The starting design was an 89-residue minibinder with three helices, sitting against a largely helical surface of its target, a MarR family protein from Propionibacterium.

Target sequence: MCADMVEATRQTSVDALQRIRETRELVARISPAIRRGGLSLEAFLALSALQGASPRGLSMSELAKSTGATPPTLTRHIDTLAARSMVYREIDVRDRRSTVIHISKIGRAAISRIDEQLDAMV

Starting binder: QASSSRDELLQQALRLLRHAEQIFSFFFRNDPRLFIDFFGDLFGDDDDDDDDDFFFDDDDDDDDEEIAERLHRRWLFMLQRLALFFARR

The two are predicted to dock like this:
């Protein structure tokens, strides 16, 4: 009983650490394509989510909830994307105190370029 | 060639998604700080701003579980978006 419980706990710990290592390896494999596209990983992920939500867009609250990023961190990434004309803000007609974020044509092109760079990788 | 490599990335992302809840539950029940330590630098960018960690409340010992839950959502979100991205042709 005790030996079986200790072994099961130890095996679960090894499995969890292995999954974390695999996650880091996945990120490391795709990061060069994303960086060559001029984006951080989190900015790319936010841009990708906005593309999936087009044409409705997403509020900052919706982005924060889905991404798990804090509002200041998310605002920084959105500001960076907006400065590069990859997204734009629009006042939400349903709630004039909030904004909706939309991907632009330039943002869609950026995702397409990263997609092409990923395809070129071995 | 490129299609094979892309499919490998997709399968890796899907495999990780399949196990993500079990992994989170293990760390959350046993040691949420260890989960935070392992995943906290995963979302650090090479940009200087993300290295400072100033958007996390450094004084929040009471918030380890909340921080771990946010990192878990970021991890799931990342895997889901990457899987969708890899599945495109």
């Amino acid at each position: 009983m005790c030996a079986d419980m200790v072994e099961a706990t130890r095996q679960t710990s090894v499995d969890a650490l292995q999954r974390i290592r695999e996650t880091r390896e996945l990120v490391a494999r795709i990061s060069p394509a994303i960086r060559r596209g001029g984006l951080s990983l989190e900015a790319f992920l936010a841009l990708s989510a906005l593309q999936g939500a087009s044409p409705r867009g997403l509020s900052m609250s919706e982005l924060a909830k889905s991404t798990g990023a804090t509002p200041p961190t998310l605002t920084r990434h959105i500001d960076t994307l907006a400065a590069r004309s990859m997204v734009y803000r629009e006042i939400d007609v349903r709630d004039r105190r909030s904004t909706v974020i939309h991907i632009s044509k330039i943002g869609r092109a950026a995702i397409s370029r990263i997609d092409e760079q990923l395809d070129a990788m071995v | 060639q490129a299609s094979s490599s892309r499919d490998e990335l997709l399968q890796q992302a899907l495999r990780l998604l399949r196990h993500a809840e079990q992994i989170f539950s293990f760390f959350f029940r046993n040691d949420p700080r260890l989960f935070i330590d392992f995943f906290g630098d995963l979302f650090g960018d090479d940009d200087d701003d993300d290295d400072d960690d100033f958007f996390f409340d450094d004084d929040d010992d009471d918030d380890d579980e909340e921080i771990a839950e946010r990192l878990h959502r970021r991890w799931l979100f990342m895997l889901q978006r990457l899987a969708l991205f890899f599945a495109r042709r």

Nothing here was measured experimentally; both the structures and the binding effects were computational predictions.

Binder helix 1 ran along the target from T12 to I30, with its N-terminal end reaching target D115 and D119. Helix 2 lay against target L17, I20, T23 and R24. Helix 3 covered a hydrophobic patch around target L26, I30, L45 and L118, and a loop touched target P72 and T73. Each mutant was made from the best design at that point, the current lead.

With R to Y at position 81, in helix 3, the mutant was predicted to come out behind the current lead. The arginine had rested against target L45 and A49 and hydrogen-bonded to both the side chain and backbone of S48. Tyrosine merely touched S48, so the missing hydrogen bonds were a plausible cost, though packing also shifted elsewhere.

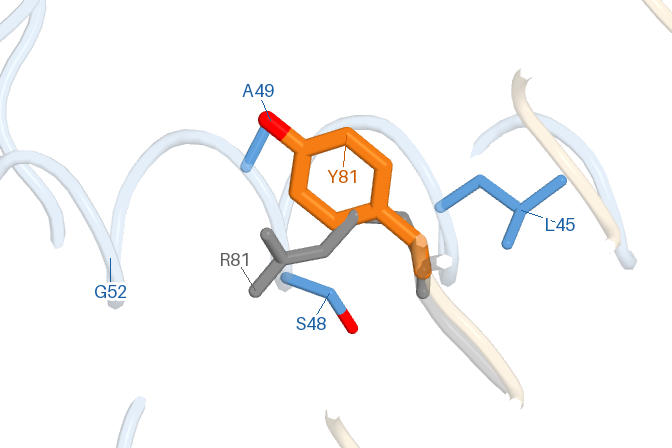
R to Y at position 81, with the old side chain gray, the new one orange, and target L45, S48, A49 and G52 blue. The close-ups each come from a single predicted structure, whose polar contacts are dashed; a bond that most other predictions lack is treated as absent in the text.

The predicted effect of F to Y at position 55 was neutral. This loop phenylalanine had leaned on target P72 and T73, whereas tyrosine found no steady partner. That contact apparently contributed little.

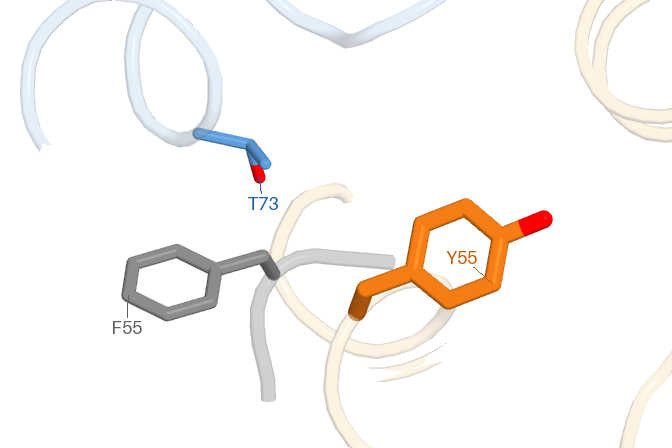
F to Y at position 55 near target T73, with the old binder overlaid on the new pose.

F to L at position 55 made for an essentially unchanged binder in the prediction. Leucine also let go of target P72 and T73, while binder R73 picked up target G68. The loop did not seem to need an aromatic ring here.

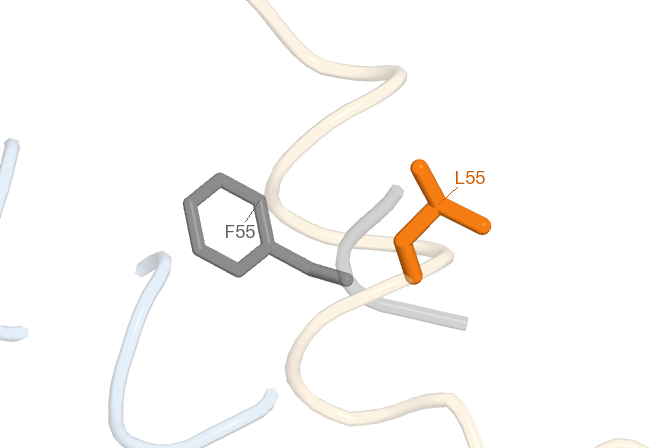
F to L at position 55, with the old binder overlaid on the new pose.

Binding after R to N at position 6, early in helix 1, was computed to be reduced. Arginine had formed salt bridges with target D115 and D119, and the short, neutral asparagine held neither. Binder R89 gained a bridge to D115, but this apparently could not make up for the lost pair and some lost packing elsewhere.

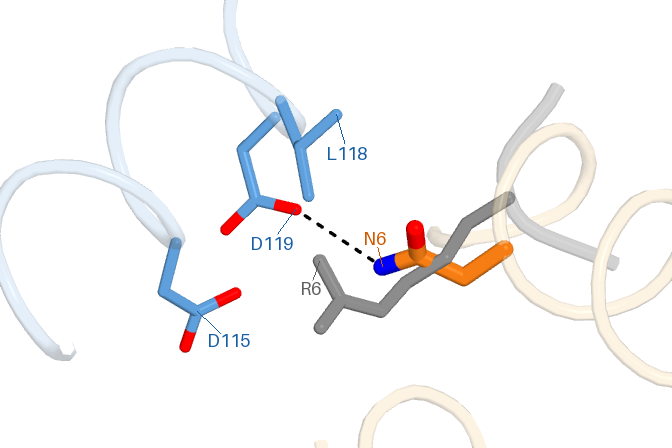
R to N at position 6, with target D115, L118 and D119.

With R to F at position 81, the binder was expected to hold the target less avidly. The ring lay against target F44 and S48 in place of L45 and A49, and it could not hydrogen-bond to S48. As with tyrosine, aromatic packing seemed a poor substitute for those polar contacts.

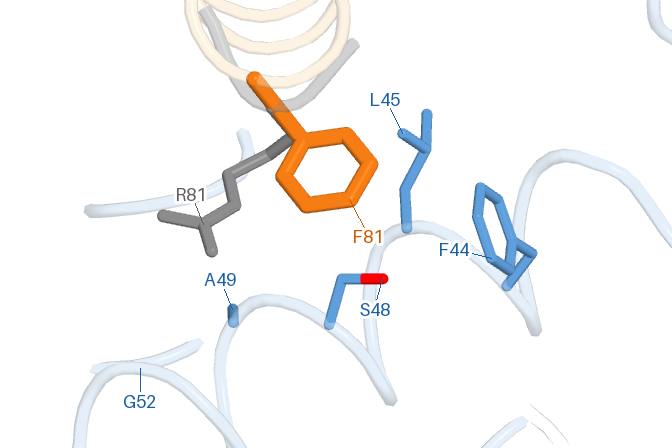
R to F at position 81, with target F44, L45, S48 and A49.

D to E at position 37, in helix 2, was predicted to finish level with the current lead. Neither acid made steady contact with the target, so the extra methylene had little to act on.

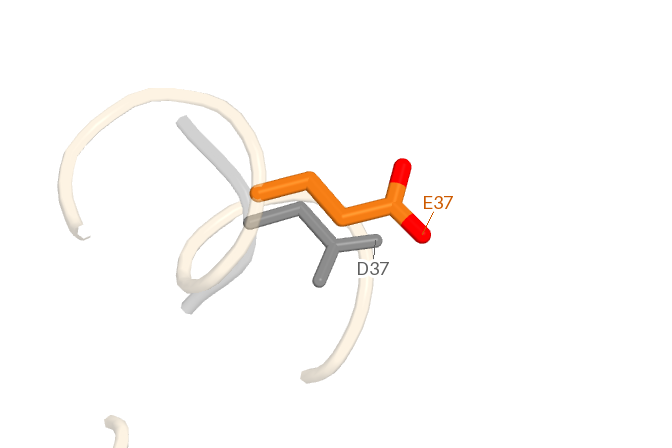
D to E at binder position 37.

The modelled effect of D to G at position 45 was neutral. This helix 2 position had no lasting target contact before or after. Glycine generally destabilizes helices, but no binding penalty showed here.

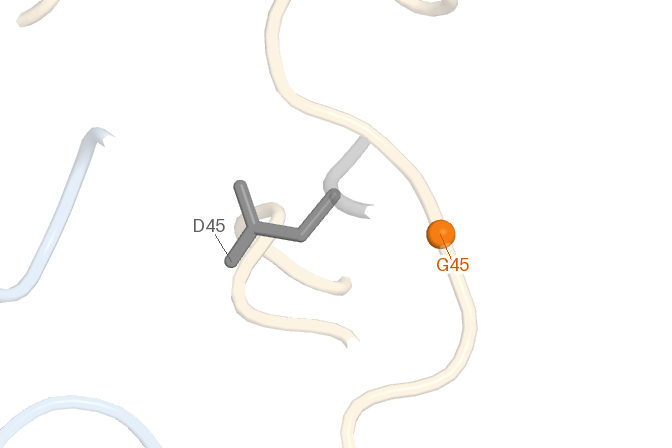
D to G at position 45, with the old binder overlaid on the new pose.

R to H at position 6 made for a worse predicted binder. Histidine touched and hydrogen-bonded to target D119, but both of arginine's salt bridges were gone, and binder R89 again picked up target D115. Since histidine is mostly uncharged at neutral pH, this and the asparagine result suggested that the acidic pair preferred a long, positive side chain.

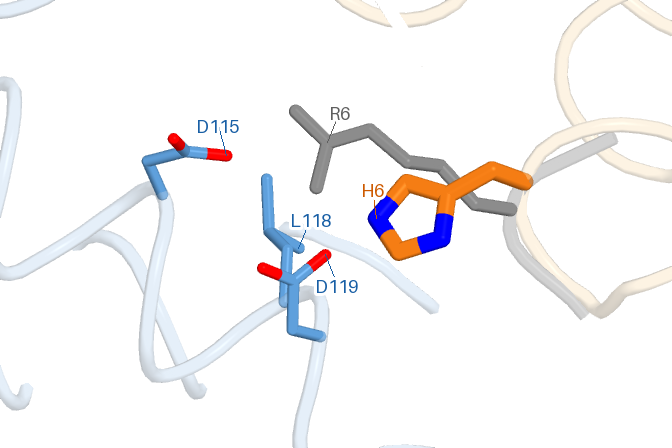
R to H at position 6, with target D115, L118 and D119.

After L to Q at position 16, in helix 1, predicted binding fell. Leucine had nestled among target R19, E22 and T23. Glutamine kept the last two and added hydrogen bonds to T23 and the E22 backbone, but lost R19. Even charged residues offer nonpolar carbon to pack against, and the new bonds may not have repaid the cost of stripping water from an amide.

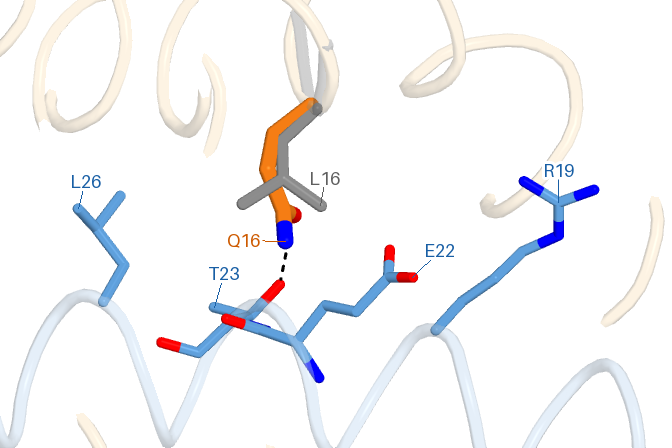
L to Q at position 16, with target R19, E22, T23 and L26.

With F to M at position 86, in helix 3, the binder was expected to bind much as before. Phenylalanine had touched target L26, I30 and L118, while methionine kept only I30. A slimmer hydrophobic residue seemed sufficient, although binder S5 also gained a hydrogen bond to the backbone of target V122.

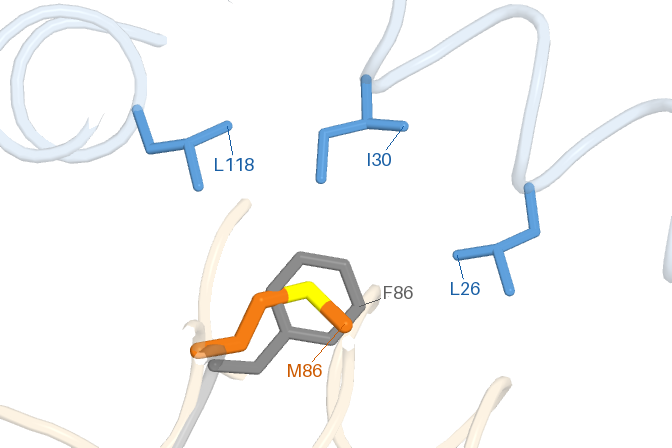
F to M at position 86, with target L26, I30 and L118.

D to Y at position 37 came out level with the current lead in predicted binding. Trading the acid for a large aromatic residue still produced no steady target contact.

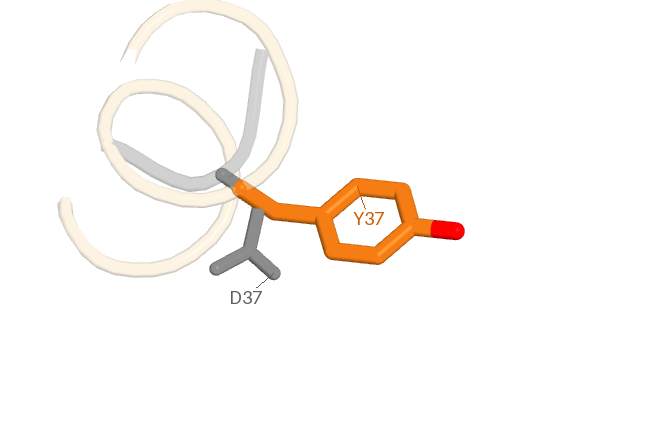
D to Y at binder position 37.

The computed effect of F to L at position 38, in helix 2, was favorable, and this mutant became the current lead. Phenylalanine had sat on target L17 and I20, whereas leucine sat on S13 and L17. Elsewhere, binder F27 reached target T12, binder F85 reached target I30, and the backbone of binder D41 hydrogen-bonded to target R24, while binder L9 lost target L118. The smaller side chain may have let the helices settle more comfortably against the target.

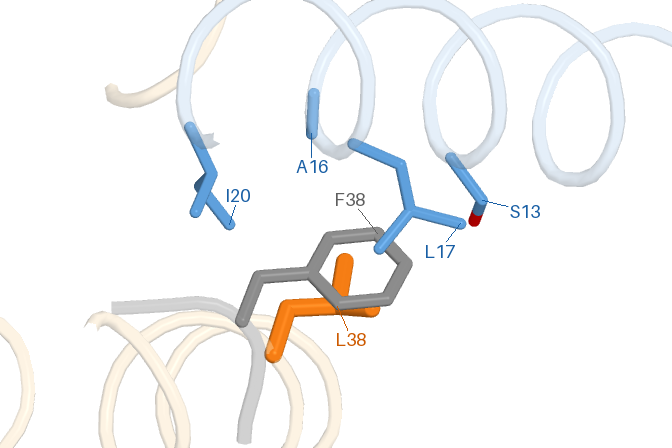
F to L at position 38, with target S13, A16, L17 and I20 and the old binder overlaid on the new pose.

F to R at position 28, in helix 1, made for a better predicted binder and was carried forward along with L38. Neither side chain had a steady target contact, and the backbone hydrogen bond from binder D41 to target R24 disappeared. The contacts did not explain the gain.

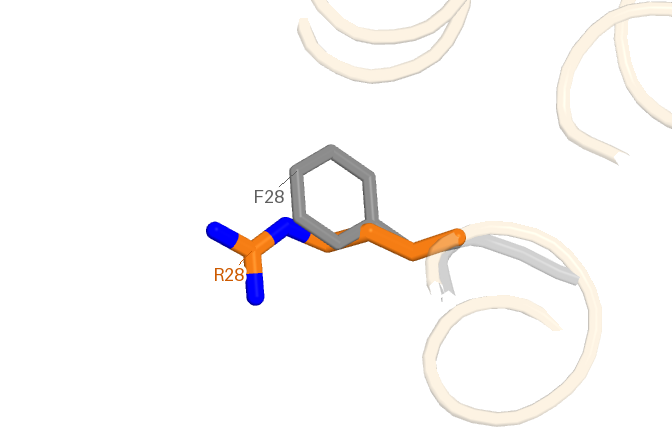
F to R at binder position 28.

Binding after R to Q at position 81 was predicted to be about the same. In the current lead, arginine hydrogen-bonded to target S48 and touched A49. Glutamine kept the bond to the S48 side chain and the A49 contact, and bonded to the backbone of A49 in place of that of S48. Although the aromatic changes were made on an earlier lead, the comparison suggested that hydrogen bonding mattered more here than charge.

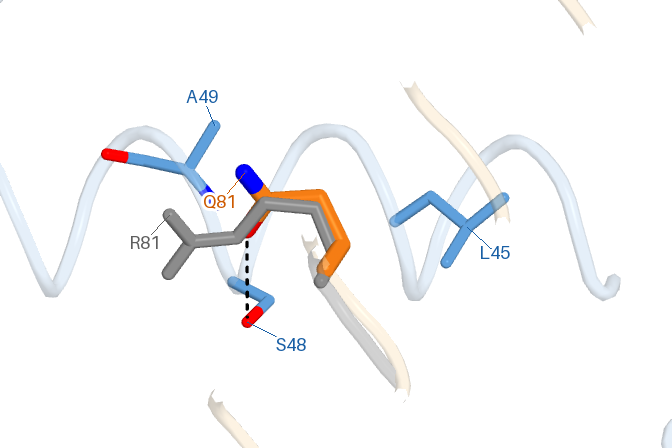
R to Q at position 81, with target L45, S48 and A49.

With D to S at position 46, in helix 2, the binder was expected to bind about as well as before. The aspartate had sat near another negative charge, target E42. Serine removed that pairing and added no contact, so any repulsion was probably mild.

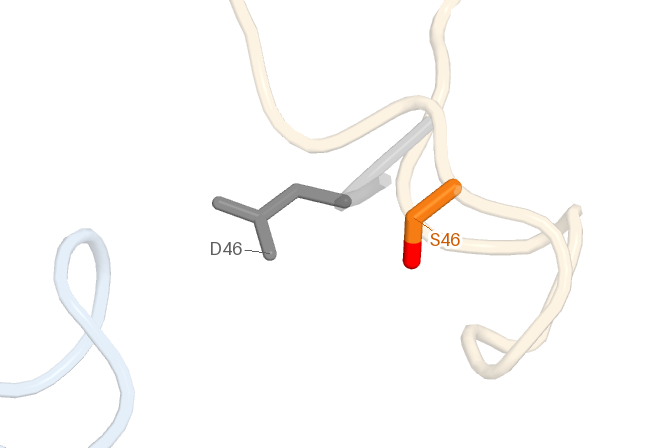
D to S at position 46, with the old binder overlaid on the new pose.

L to I at position 42, also in helix 2, was predicted to fall behind the current lead. Both isomers touched target T23, so the local contact did not explain it. Two salt bridges appeared elsewhere, but binder L38 slid from target S13 to I20, binder I23 lost target D15, and binder R73 lost its bond to the backbone of target K65. Isoleucine branches closer to the backbone, which may have altered how the helix sat.

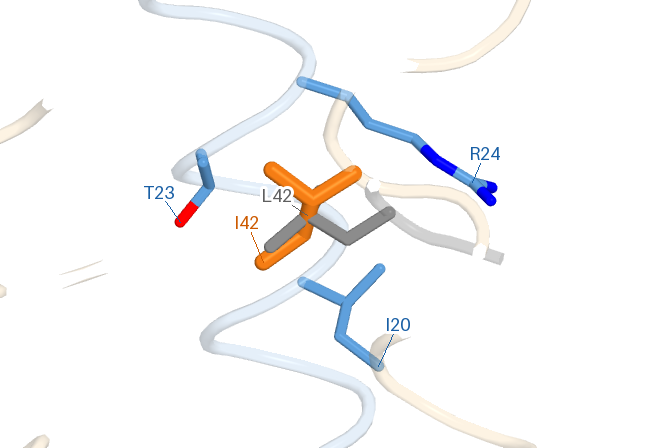
L to I at position 42, with target I20, T23 and R24.

The effect of F to L at position 86 was computed to be neutral. Like methionine, leucine kept target I30 and gave up L26 and L118, again suggesting that the ring's full reach was dispensable.

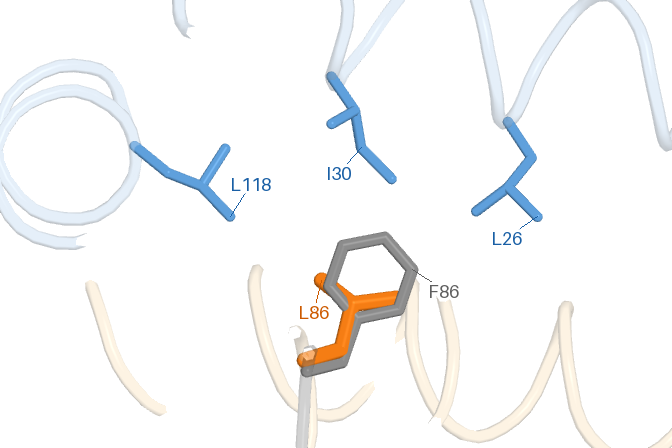
F to L at position 86, with target L26, I30 and L118.

L to K at position 79, in helix 3, made for a far worse predicted binder. Leucine had only grazed target T23 and L26, yet with lysine the binder could no longer be placed reliably on the target. Possibly the leucine supported the binder's own core, or the charge was unwelcome beside the hydrophobic interface.

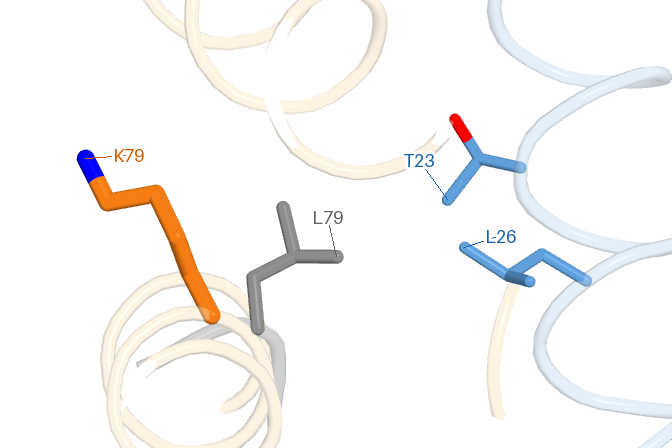
L to K at position 79, with target T23 and L26.

After D to E at position 49, in the loop, predicted binding was essentially unchanged. Aspartate had lain against target R76 and formed a salt bridge with it, while glutamate held no steady contact. That bridge was apparently worth little.

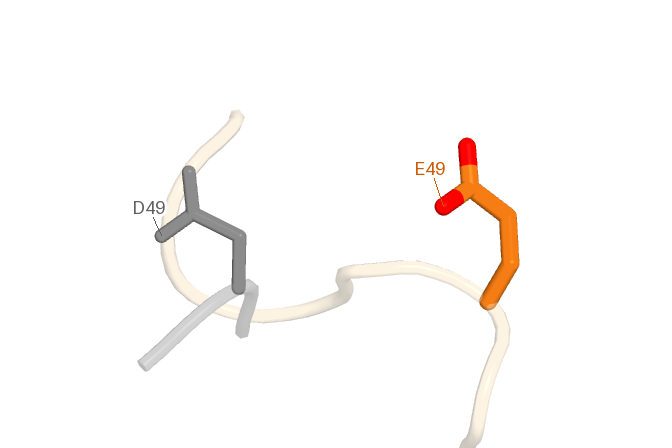
D to E at position 49, with the old binder overlaid on the new pose.

The best design overall carried two changes, F to L at position 38 and F to R at position 28. It was predicted to be a far better binder than the starting design, with a confidently modelled interface.

Final binder: QASSSRDELLQQALRLLRHAEQIFSFFRRNDPRLFIDLFGDLFGDDDDDDDDDFFFDDDDDDDDEEIAERLHRRWLFMLQRLALFFARR

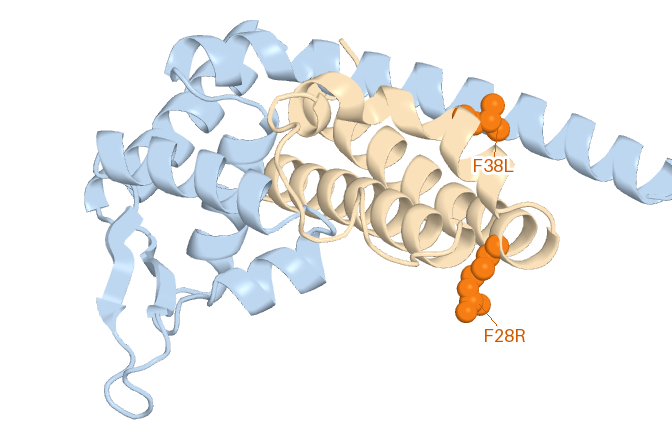
The final complex, with the target pale blue, the binder pale orange, and binder R28 and L38 as orange spheres.

Taken together, the predictions favored a broad hydrophobic interface with a few polar anchors. Binder F77, M78, L82 and F85 covered the target around I30, L45 and L118, and binder I23, F26, F27 and F39 lined the target helix from M5 to I20, though none of these binder positions was varied. Among those that were, the predictions favored arginine at 6 for target D115 and D119, a flexible hydrogen-bonding residue such as arginine or glutamine at 81 for target S48, and leucine at 16, 38, 42 and 79. They also preferred arginine to phenylalanine at 28, without a direct contact. Position 86 accepted smaller hydrophobic residues, and 37, 45, 46, 49 and 55 tolerated what was tried. The things to avoid, by these predictions, were a shorter neutral residue at 6, an aromatic ring at 81, a polar amide at 16, isoleucine at 42 and, above all, lysine at 79.